The binder covers a mixed surface on a PH domain-containing protein from a Thermoleophilaceae bacterium: a helical stretch near the N-terminus, an acidic loop, the strand that follows it and part of a helix near the C-terminus. Nonpolar side chains lie here among charged ones of both signs.

Target sequence: MDTRTVLGELGDLVEESEEVLDMAAGINAGHDGVIVVTDRRLVFIAPRRKLSLRHDKVTSVEVKGRRLGTRIVVSLPEGRTTFSGIRQRHANDLAELVRERTPAAG

The binder is an antibody Fv, which starts as: VH: EVQLVESGGGLVKPGGSLKLSCAVSGFTLSKYAMSWIRQTPENRLEWVASIDSDGDDTYYPDSVKGRFTISRDNAKNTLFLQMSSLGSEDTAMYYCARLLNLRPLSPSLGPFQYWGPGTSVTVSS VL: DVQMTQSTSSLSASLGDRVTISCRASQDVGTLVNWYQQKPGGTVKLLIYYARLLRSGVPSRFSGRGSGTDFSLTITNLEREDIATYFCQQGYDYPSTFGGGTKLEIK

Predicted complex (target, then binder):
């Protein structure tokens, strides 16, 4: 996966006043891409997959697994989605940013 | 609020050494890649060193490799630049910068999100 | 190394004007170009990252465009506080490099 190519689409997805806080390479639904946490949402960008999860819609964020098998599990009222292929420290950093902006204690 | 404050600049003779410090506050130093960027008397900006957030790997352009060493003390919230074998081409304002975390890419590539006010280094005989 | 060229080193404009500052890369750098403002007194701020994303707290009269090799920063409704030197920087290929800067002055 060429991260530089995938990041080229970021400007089309993020709103003018929206601030990117952190990013990491990861996998969602079998697609290699970039996980982006902004002040408003968690975005996933891959060549054939885009996902946008507003922080205020997230019911919980869990970091599961160990070391290089670490996953971020994001729960929504209608279901959940999983991001993998992330180092545990990076996953914890991203999850913390999302939790801080989620209105309900999870 | 994020703050970066450089110190340790001054006048040094050719061949000399100098250690710059950057005191940080408002964030956890160990979570971010950090860089030093310098501005020459001709106002050109040059990246000179980076240290990653994930194992202290360091990066340097050829112009300073072997002469400069970036390091940090996370417990003291301080970034350092050790400079040696200084020449007139090293005369510049030296800025400490925190990067936007861009873990898929090299920590030397920016964006350089926050900058300190700089500390001046003059190499003169 | 990727060379970043700002062909205009100095630009004069009047308050209220629309100004465009150009930057050209010596090779394709995608959209991984950032813009910095350095005000008199030396303080440096990131304005725009990844060609068009506006840093939080930067006025919406600033905008960026471009991909590949050609990039620009536009300031509309120029204000006195916008007097500064503007630098582009590529974050695509090691080592990271900066343009030479464009100094914006008031007529």
């Amino acid at each position: 996966m060429d991260t530089r190519t995938v990041l080229g689409e970021l400007g089309d997805l993020v709103e003018e006043s929206e601030e990117v806080l952190d990013m990491a390479a990861g996998i969602n639904a079998g697609h290699d891409g970039v996980i982006v946490v902004t002040d408003r949402r968690l975005v996933f960008i891959a060549p054939r997959r885009k996902l946008s999860l507003r922080h205020d819609k997230v019911t919980s964020v869990e970091v599961k697994g160990r070391r290089l098998g670490t996953r971020i599990v994001v729960s929504l009222p209608e279901g959940r989605t999983t991001f993998s292929g992330i180092r545990q420290r990076h996953a914890n950093d991203l999850a913390e940013l999302v939790r801080e902006r989620t209105p309900a204690a999870g | 609020e994020v703050q970066l404050v450089e110190s340790g600049g001054g006048l040094v003779k050719p061949g000399g050494s100098l250690k710059l410090s950057c005191a940080v506050s408002g964030f956890t130093l160990s979570k971010y890649a950090m860089s030093w960027i310098r501005q020459t008397p001709e106002n050109r900006l040059e990246w000179v060193a980076s240290i990653d957030s994930d194992g202290d790997d360091t990066y340097y352009p050829d112009s300073v490799k072997g002469r400069f060493t970036i390091s940090r003390d996370n417990a003291k919230n301080t970034l350092f630049l050790q400079m040696s074998s200084l020449g007139s081409e090293d005369t510049a304002m030296y800025y400490c910068a925190r990067l936007l975390n861009l873990r898929p890419l090299s920590p030397s590539l920016g964006p350089f999100q926050y900058w300190g006010p700089g500390t001046s280094v003059t190499v003169s005989s | 190394d990727v060379q970043m060229t700002q062909s205009t080193s100095s630009l004069s404009a009047s308050l209220g004007d629309r100004v465009t500052i150009s930057c050209r890369a010596s090779q394709d750098v995608g959209t991984l170009v950032n813009w910095y403002q350095q005000k008199p007194g030396g303080t440096v701020k990131l304005l725009i990252y990844y060609a068009r994303l506006l840093r939080s707290g930067v006025p919406s009269r600033f905008s960026g465009r471009g991909s590949g090799t050609d990039f620009s920063l536009t300031i509309t409704n120029l204000e006195r506080e916008d007097i500064a030197t503007y630098f582009c920087q590529q974050g695509y290929d090691y080592p990271s490099t900066f343009g030479g800067g464009t100094k914006l002055e008031i007529k």

All structures and binding outcomes here are computed, and none is measured. Binder residues carry H: for the heavy chain or L: for the light chain, while target residues have no prefix. Numbering runs sequentially along each chain. Each variant is compared with the parent, the best design up to that point.

What happens on changing L: arginine 52 to lysine, in CDR-L2?

Result: The predicted stability of the complex is about the same, and the parent stays. Arginine lies against Gly11 and hydrogen bonds to its backbone. Lysine still touches Gly11 but trades that bond for a salt bridge with Asp12, apparently an even exchange.

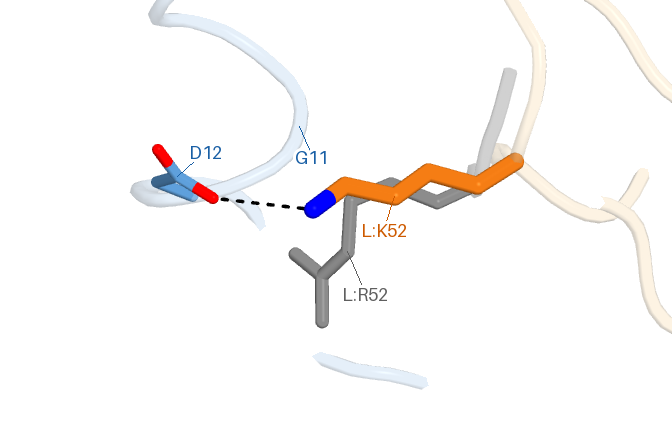
L: arginine 52 to lysine beside Gly11 and Asp12, with the old side chain gray, the new one orange and target residues blue. Only one of the repeated predictions is pictured each time, with dashes for its possible hydrogen bonds; the text goes by what most predictions agree on, which may be fewer bonds.

What is the effect of H: leucine 100 to methionine, in CDR-H3?

Result: The edit is predicted to be neutral and is not kept. Leucine rests on Val20, Leu21 and Met23, whereas methionine holds only Val20. Nearby, H:Asn101 gains a backbone hydrogen bond with Met23 and H:Leu105 leaves Thr3, so gains and losses may cancel.

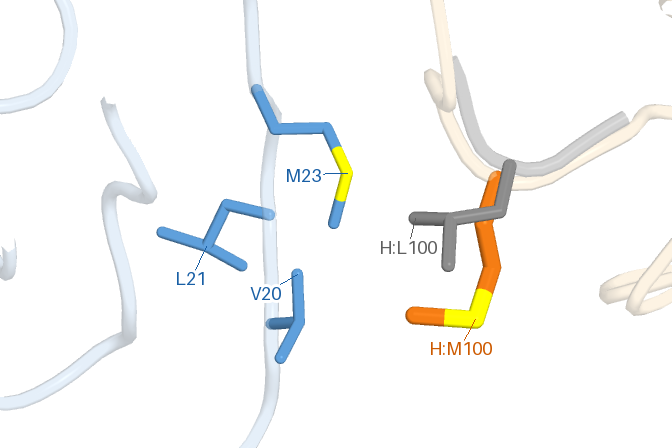
H: leucine 100 to methionine, with Val20, Leu21 and Met23.

How does CDR-L2 respond to L: leucine 54 to proline?

Result: Modelled stability hardly moves, and leucine remains. It only grazes Glu16 and Glu18, and proline makes no lasting contact. H:Leu100 also loses Val20, and H:Leu105 loses Thr3 and Arg4, without evident cost.

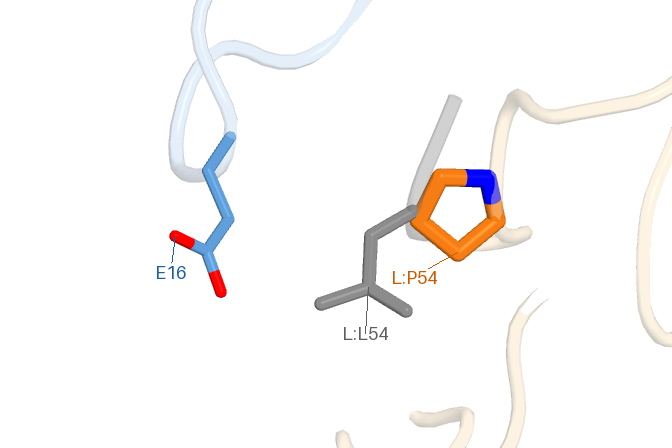
L: leucine 54 to proline, near Glu16.

What about L: leucine 54 to asparagine?

Result: This variant is also predicted to match the parent, which is retained. The polar side chain just brushes Glu18. With leucine, proline and asparagine faring alike, this side chain seems to contribute little in the present pose.

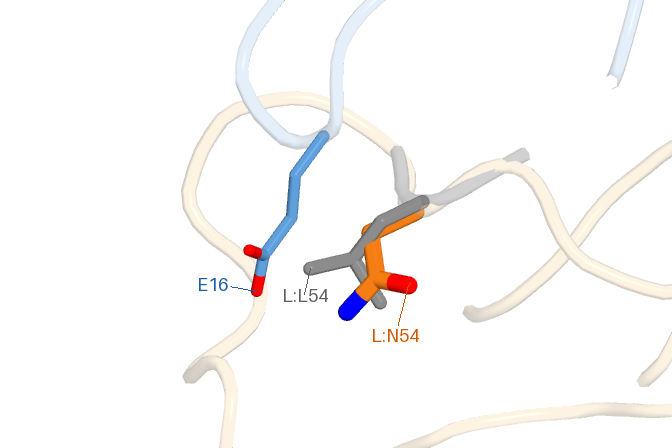
L: leucine 54 to asparagine, near Glu16.

What comes of H: proline 104 to leucine, in CDR-H3?

Result: No clear change in stability is predicted, so proline stays. Leucine keeps proline's contacts with Ala24 and Ala25 and extends to Thr3, Leu7, Met23 and Val34. The contacts do not explain why this wider nonpolar coverage brings nothing, though losing proline's rigidity could offset it.

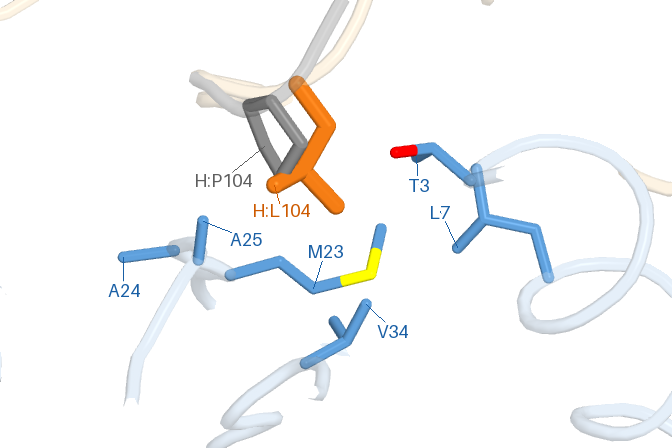
H: proline 104 to leucine, among Thr3, Leu7, Met23, Ala24, Ala25 and Val34.

How does L: leucine 32 to isoleucine, in CDR-L1, compare?

Result: The complex is computed to be about as stable as before, and the edit is set aside. Leucine sits against Arg4, while isoleucine, which branches closer to the backbone, only skims Leu7. H:Leu100 also slips off Val20. These losses appear tolerable.

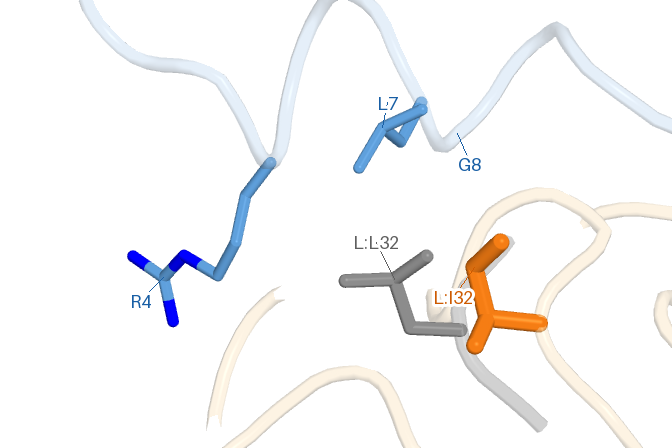
L: leucine 32 to isoleucine, with Arg4, Leu7 and Gly8.

What follows from L: tyrosine 92 to tryptophan, in CDR-L3?

Result: The edit is predicted to stabilize the complex, and this variant becomes the parent. Both residues lie against Arg4 and make a backbone hydrogen bond to it, so the contacts alone do not separate them. The broader indole ring may offer arginine a better surface for stacking or cation–π attraction.

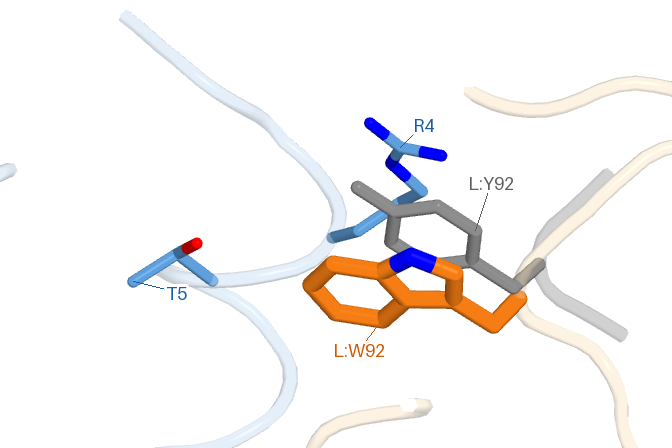
L: tyrosine 92 to tryptophan, beside Arg4 and Thr5.

And L: tryptophan 92 to phenylalanine?

Result: Phenylalanine is predicted to destabilize the complex, so tryptophan is carried forward. The smaller ring still meets Arg4, but the backbone hydrogen bond disappears and L:Leu32 moves from Arg4 to Gly8. Tryptophan's lead over both tyrosine and phenylalanine suggests that Arg4 suits a large, electron-rich ring.

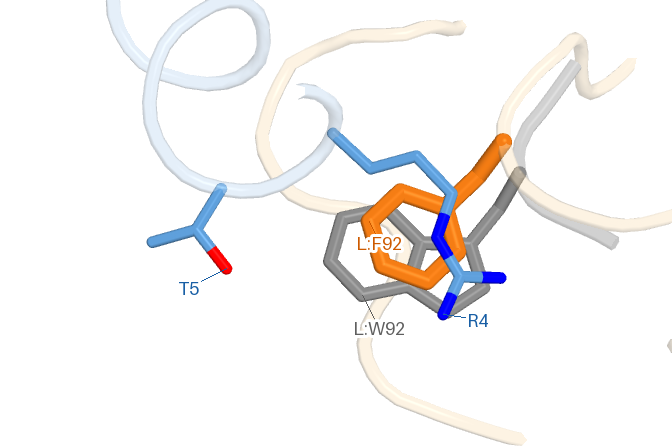
L: tryptophan 92 to phenylalanine, beside Arg4 and Thr5.

What does H: leucine 105 to tyrosine do in CDR-H3?

Result: It is predicted to stabilize the complex and joins the parent. Leucine touches Thr3 and Leu7, whereas tyrosine hydrogen bonds to Asp2 and Thr3 and leans on Arg4. A ring with a hydroxyl plausibly suits this polar end of the helix.

The rest of the loop adjusts too, which may contribute. H:Arg103 gains backbone hydrogen bonds with Met23 and Ala25 while giving up its Ala24 contact and its hydrogen bond to His90. H:Leu100 meets Met23, and H:Pro104 leaves Thr3.

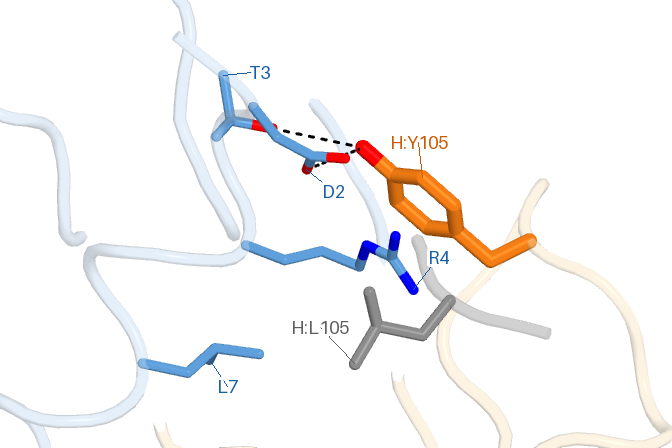
H: leucine 105 to tyrosine, with Asp2, Thr3, Arg4 and Leu7.

In the same loop, how does H: arginine 103 to glutamine fare?

Result: The edit is predicted to destabilize the complex greatly and is dropped. Arginine forms salt bridges with Asp22 and Asp93, rests on His90 and pairs its backbone with Met23 and Ala25. Neutral glutamine makes only glancing contact with Met23 and His90. The losses reach CDR-H2, where H:Ser53 lets go of Arg89, and H:Asp54 of Arg87 and His90.

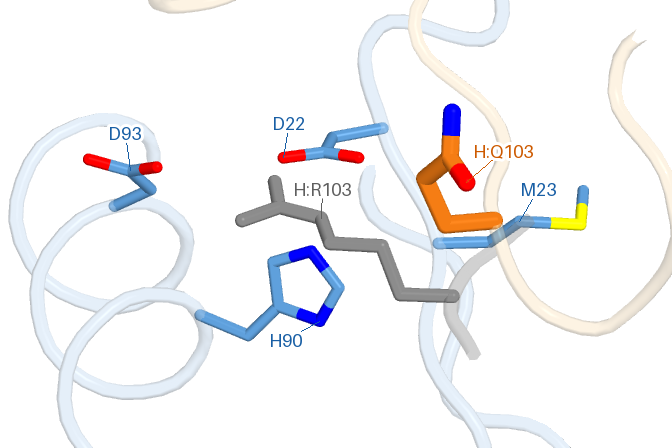
H: arginine 103 to glutamine, with Asp22, Met23, His90 and Asp93.

What about H: arginine 103 to methionine?

Result: Methionine, too, is predicted to destabilize the complex strongly, and the parent stands. Long but uncharged, it loses the salt bridges and backbone pairing and scarcely reaches Met23. New interactions elsewhere, including H:Asn101 with Asp22 and H:Asp54 with Arg89, do not compensate. Length alone seems insufficient beside these acidic residues.

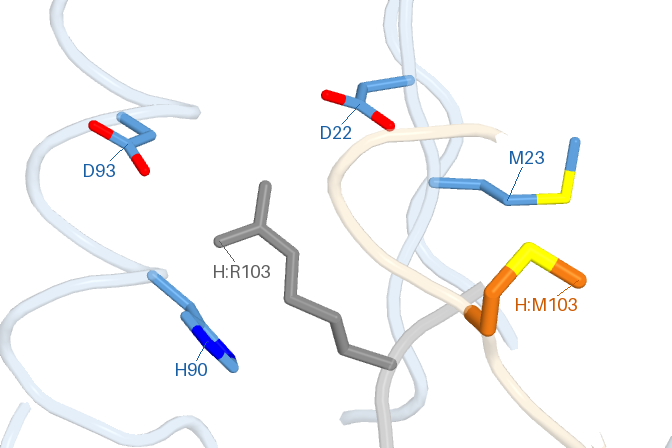
H: arginine 103 to methionine, with Asp22, Met23, His90 and Asp93.

What is the effect of L: glycine 91 to tyrosine, in CDR-L3?

Result: The edit is predicted to destabilize the complex severely, so glycine stays. Glycine has only a faint contact with Arg4, and the variant cannot be placed reliably on the target, leaving no new contacts to interpret. A bulky ring might crowd the loop or alter the backbone that presents L:Trp92.

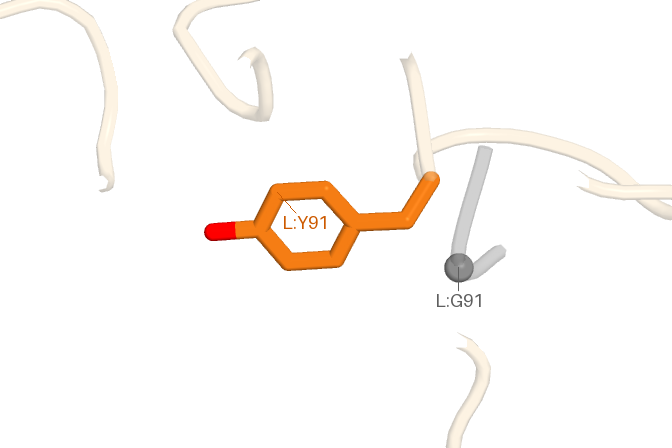
L: glycine 91 to tyrosine, with no target residue close enough to be drawn.

How does H: arginine 103 to isoleucine compare with the parent?

Result: A large destabilization is predicted, and the edit is not kept. The modelled binding arrangement is too uncertain to describe. By its chemistry, a short, branched hydrocarbon cannot replace arginine's salt bridges to Asp22 and Asp93, which is a likely cause.

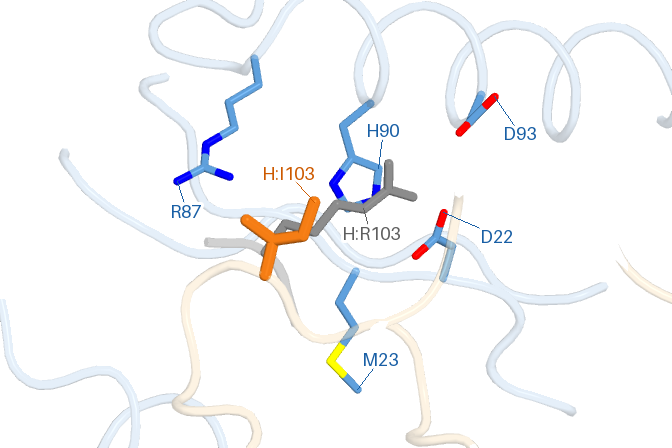
H: arginine 103 to isoleucine, with Asp22, Met23, Arg87, His90 and Asp93.

What happens with L: tyrosine 49 to asparagine, in the framework next to CDR-L2?

Result: This edit is predicted to destabilize the complex sharply, and tyrosine is retained. Tyrosine covers Val20 and hydrogen bonds to its backbone, while asparagine, probably too short, makes no persistent contact. Despite some new heavy-chain contacts, H:Leu100 loses Met23, H:Asp54 loses His90 and H:Arg103 loses its backbone bond with Ala25. The ring may therefore also help seat the heavy chain.

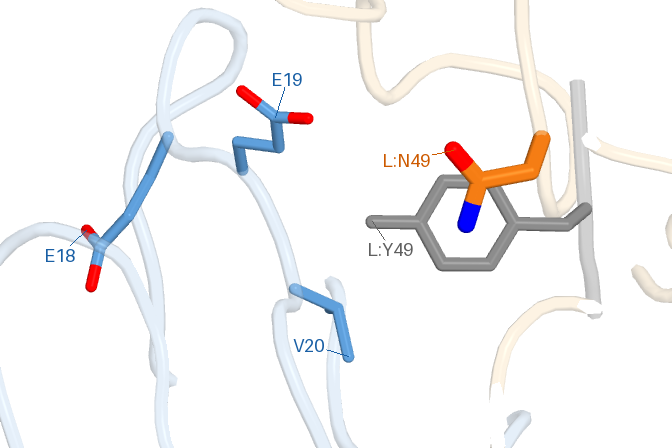
L: tyrosine 49 to asparagine, beside Glu18, Glu19 and Val20.

What comes of H: arginine 103 to lysine?

Result: Lysine is predicted to stabilize the complex, making this variant the parent. It keeps the Asp22 salt bridge, the backbone bonds with Met23 and Ala25 and the His90 contact. It gives up Asp93 but settles against Ala24, and H:Leu102 reaches Val34. Set beside glutamine, methionine and isoleucine, this suggests that the site needs a positive charge near Asp22, and that the slimmer lysine fits it more comfortably.

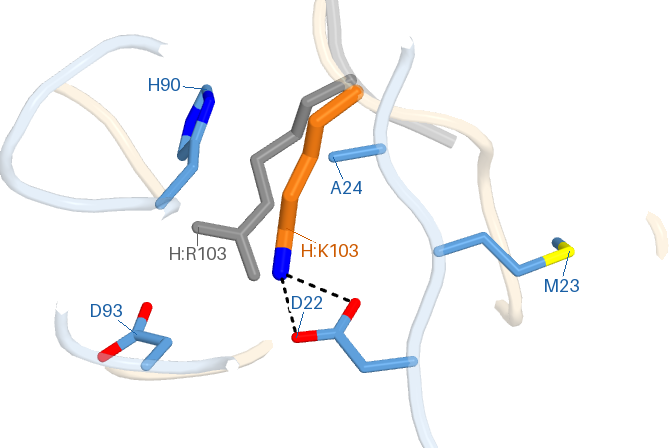
H: arginine 103 to lysine, with Asp22, Met23, Ala24, His90 and Asp93.

What does L: leucine 32 to tryptophan do in CDR-L1?

Result: It is predicted to destabilize the complex, so leucine remains. Both side chains contact Arg4 and Leu7, and tryptophan adds a hydrogen bond to the Arg4 backbone. H:Leu100 also gains Asp22, but L:Thr31 loses its bond to the backbone of Gly8. Fitting in the large ring may cost more than the new contacts return.

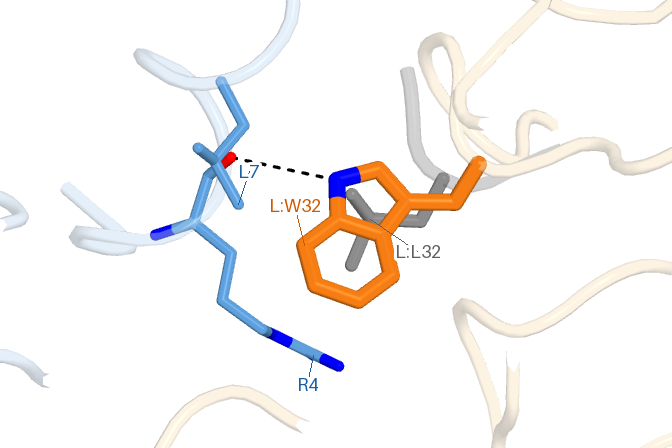
L: leucine 32 to tryptophan, beside Arg4 and Leu7.

How does L: tyrosine 50 to leucine, in CDR-L2, fare?

Result: The edit is predicted to stabilize the complex and is carried forward. Tyrosine presses on Leu7 and Met23, whereas leucine only brushes Leu7, Leu10 and Gly11, and the binder shifts on the target. H:Lys31 gains a salt bridge with Asp93, H:Leu100 moves from Met23 to Leu21, and H:Leu102 leaves Arg4 and Ala24. The benefit probably comes from this reseating, since leucine itself touches so little.

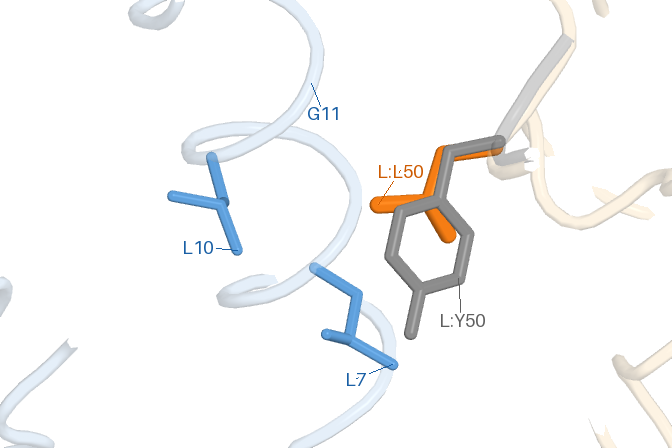
L: tyrosine 50 to leucine near Leu7, Leu10 and Gly11, with the old binder laid onto the new pose.

What follows from H: glutamine 113 to tyrosine, in CDR-H3?

Result: Tyrosine is predicted to destabilize the complex greatly, and glutamine stays. Glutamine has no sustained contact with the target, and tyrosine merely grazes Glu19. These contacts do not account for so large an effect.

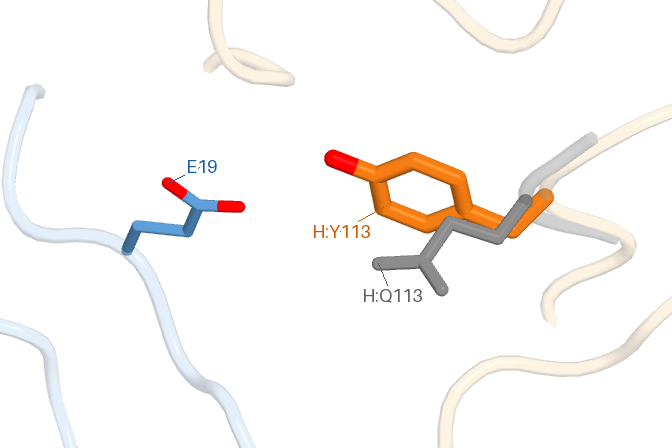
H: glutamine 113 to tyrosine, near Glu19.

Which design comes out best overall?

It combines L: tyrosine 92 to tryptophan, H: leucine 105 to tyrosine, H: arginine 103 to lysine and L: tyrosine 50 to leucine. Its complex is predicted to be far more stable than the starting one, and its interface is modelled with confidence.

Its sequence is: VH: EVQLVESGGGLVKPGGSLKLSCAVSGFTLSKYAMSWIRQTPENRLEWVASIDSDGDDTYYPDSVKGRFTISRDNAKNTLFLQMSSLGSEDTAMYYCARLLNLKPYSPSLGPFQYWGPGTSVTVSS VL: DVQMTQSTSSLSASLGDRVTISCRASQDVGTLVNWYQQKPGGTVKLLIYLARLLRSGVPSRFSGRGSGTDFSLTITNLEREDIATYFCQQGWDYPSTFGGGTKLEIK

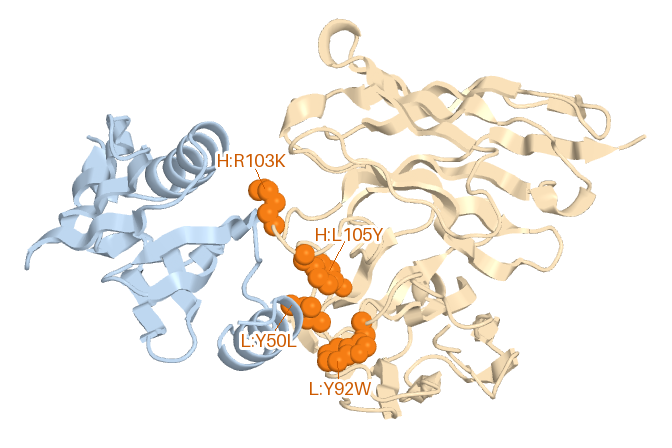
The whole final complex, with the target pale blue, the binder pale orange and the side chains that differ from the start as orange spheres.

What does this target want from a binder?

Along the strand, the predictions favor a positive side chain at H:103, lysine ahead of arginine, pairing with Asp22 while the CDR-H3 backbone bonds to Met23. At the N-terminal helix they favor tryptophan at L:92 against Arg4 and tyrosine at H:105. In the final pose that tyrosine rests on Thr3 and Leu7, so its earlier hydrogen bonds may not be essential. A medium aliphatic side chain suits L:32.

Toward the acidic loop, they favor tyrosine at L:49, reaching Val20 and its backbone, with leucine preferred to tyrosine next door at L:50. On the far side of the site, H:Lys31 pairs with Asp93 and Glu96, and H:Asp54 with Arg87 and Arg89, although no variant edits these positions. The substitutions tried at L:52, L:54, H:100 and H:104 make little difference.

The predictions argue against an uncharged residue at H:103, asparagine at L:49, phenylalanine at L:92, and bulky rings at L:32, L:91 or H:113. The last two positions hardly meet the target, so a lack of contact does not make a position safe to edit.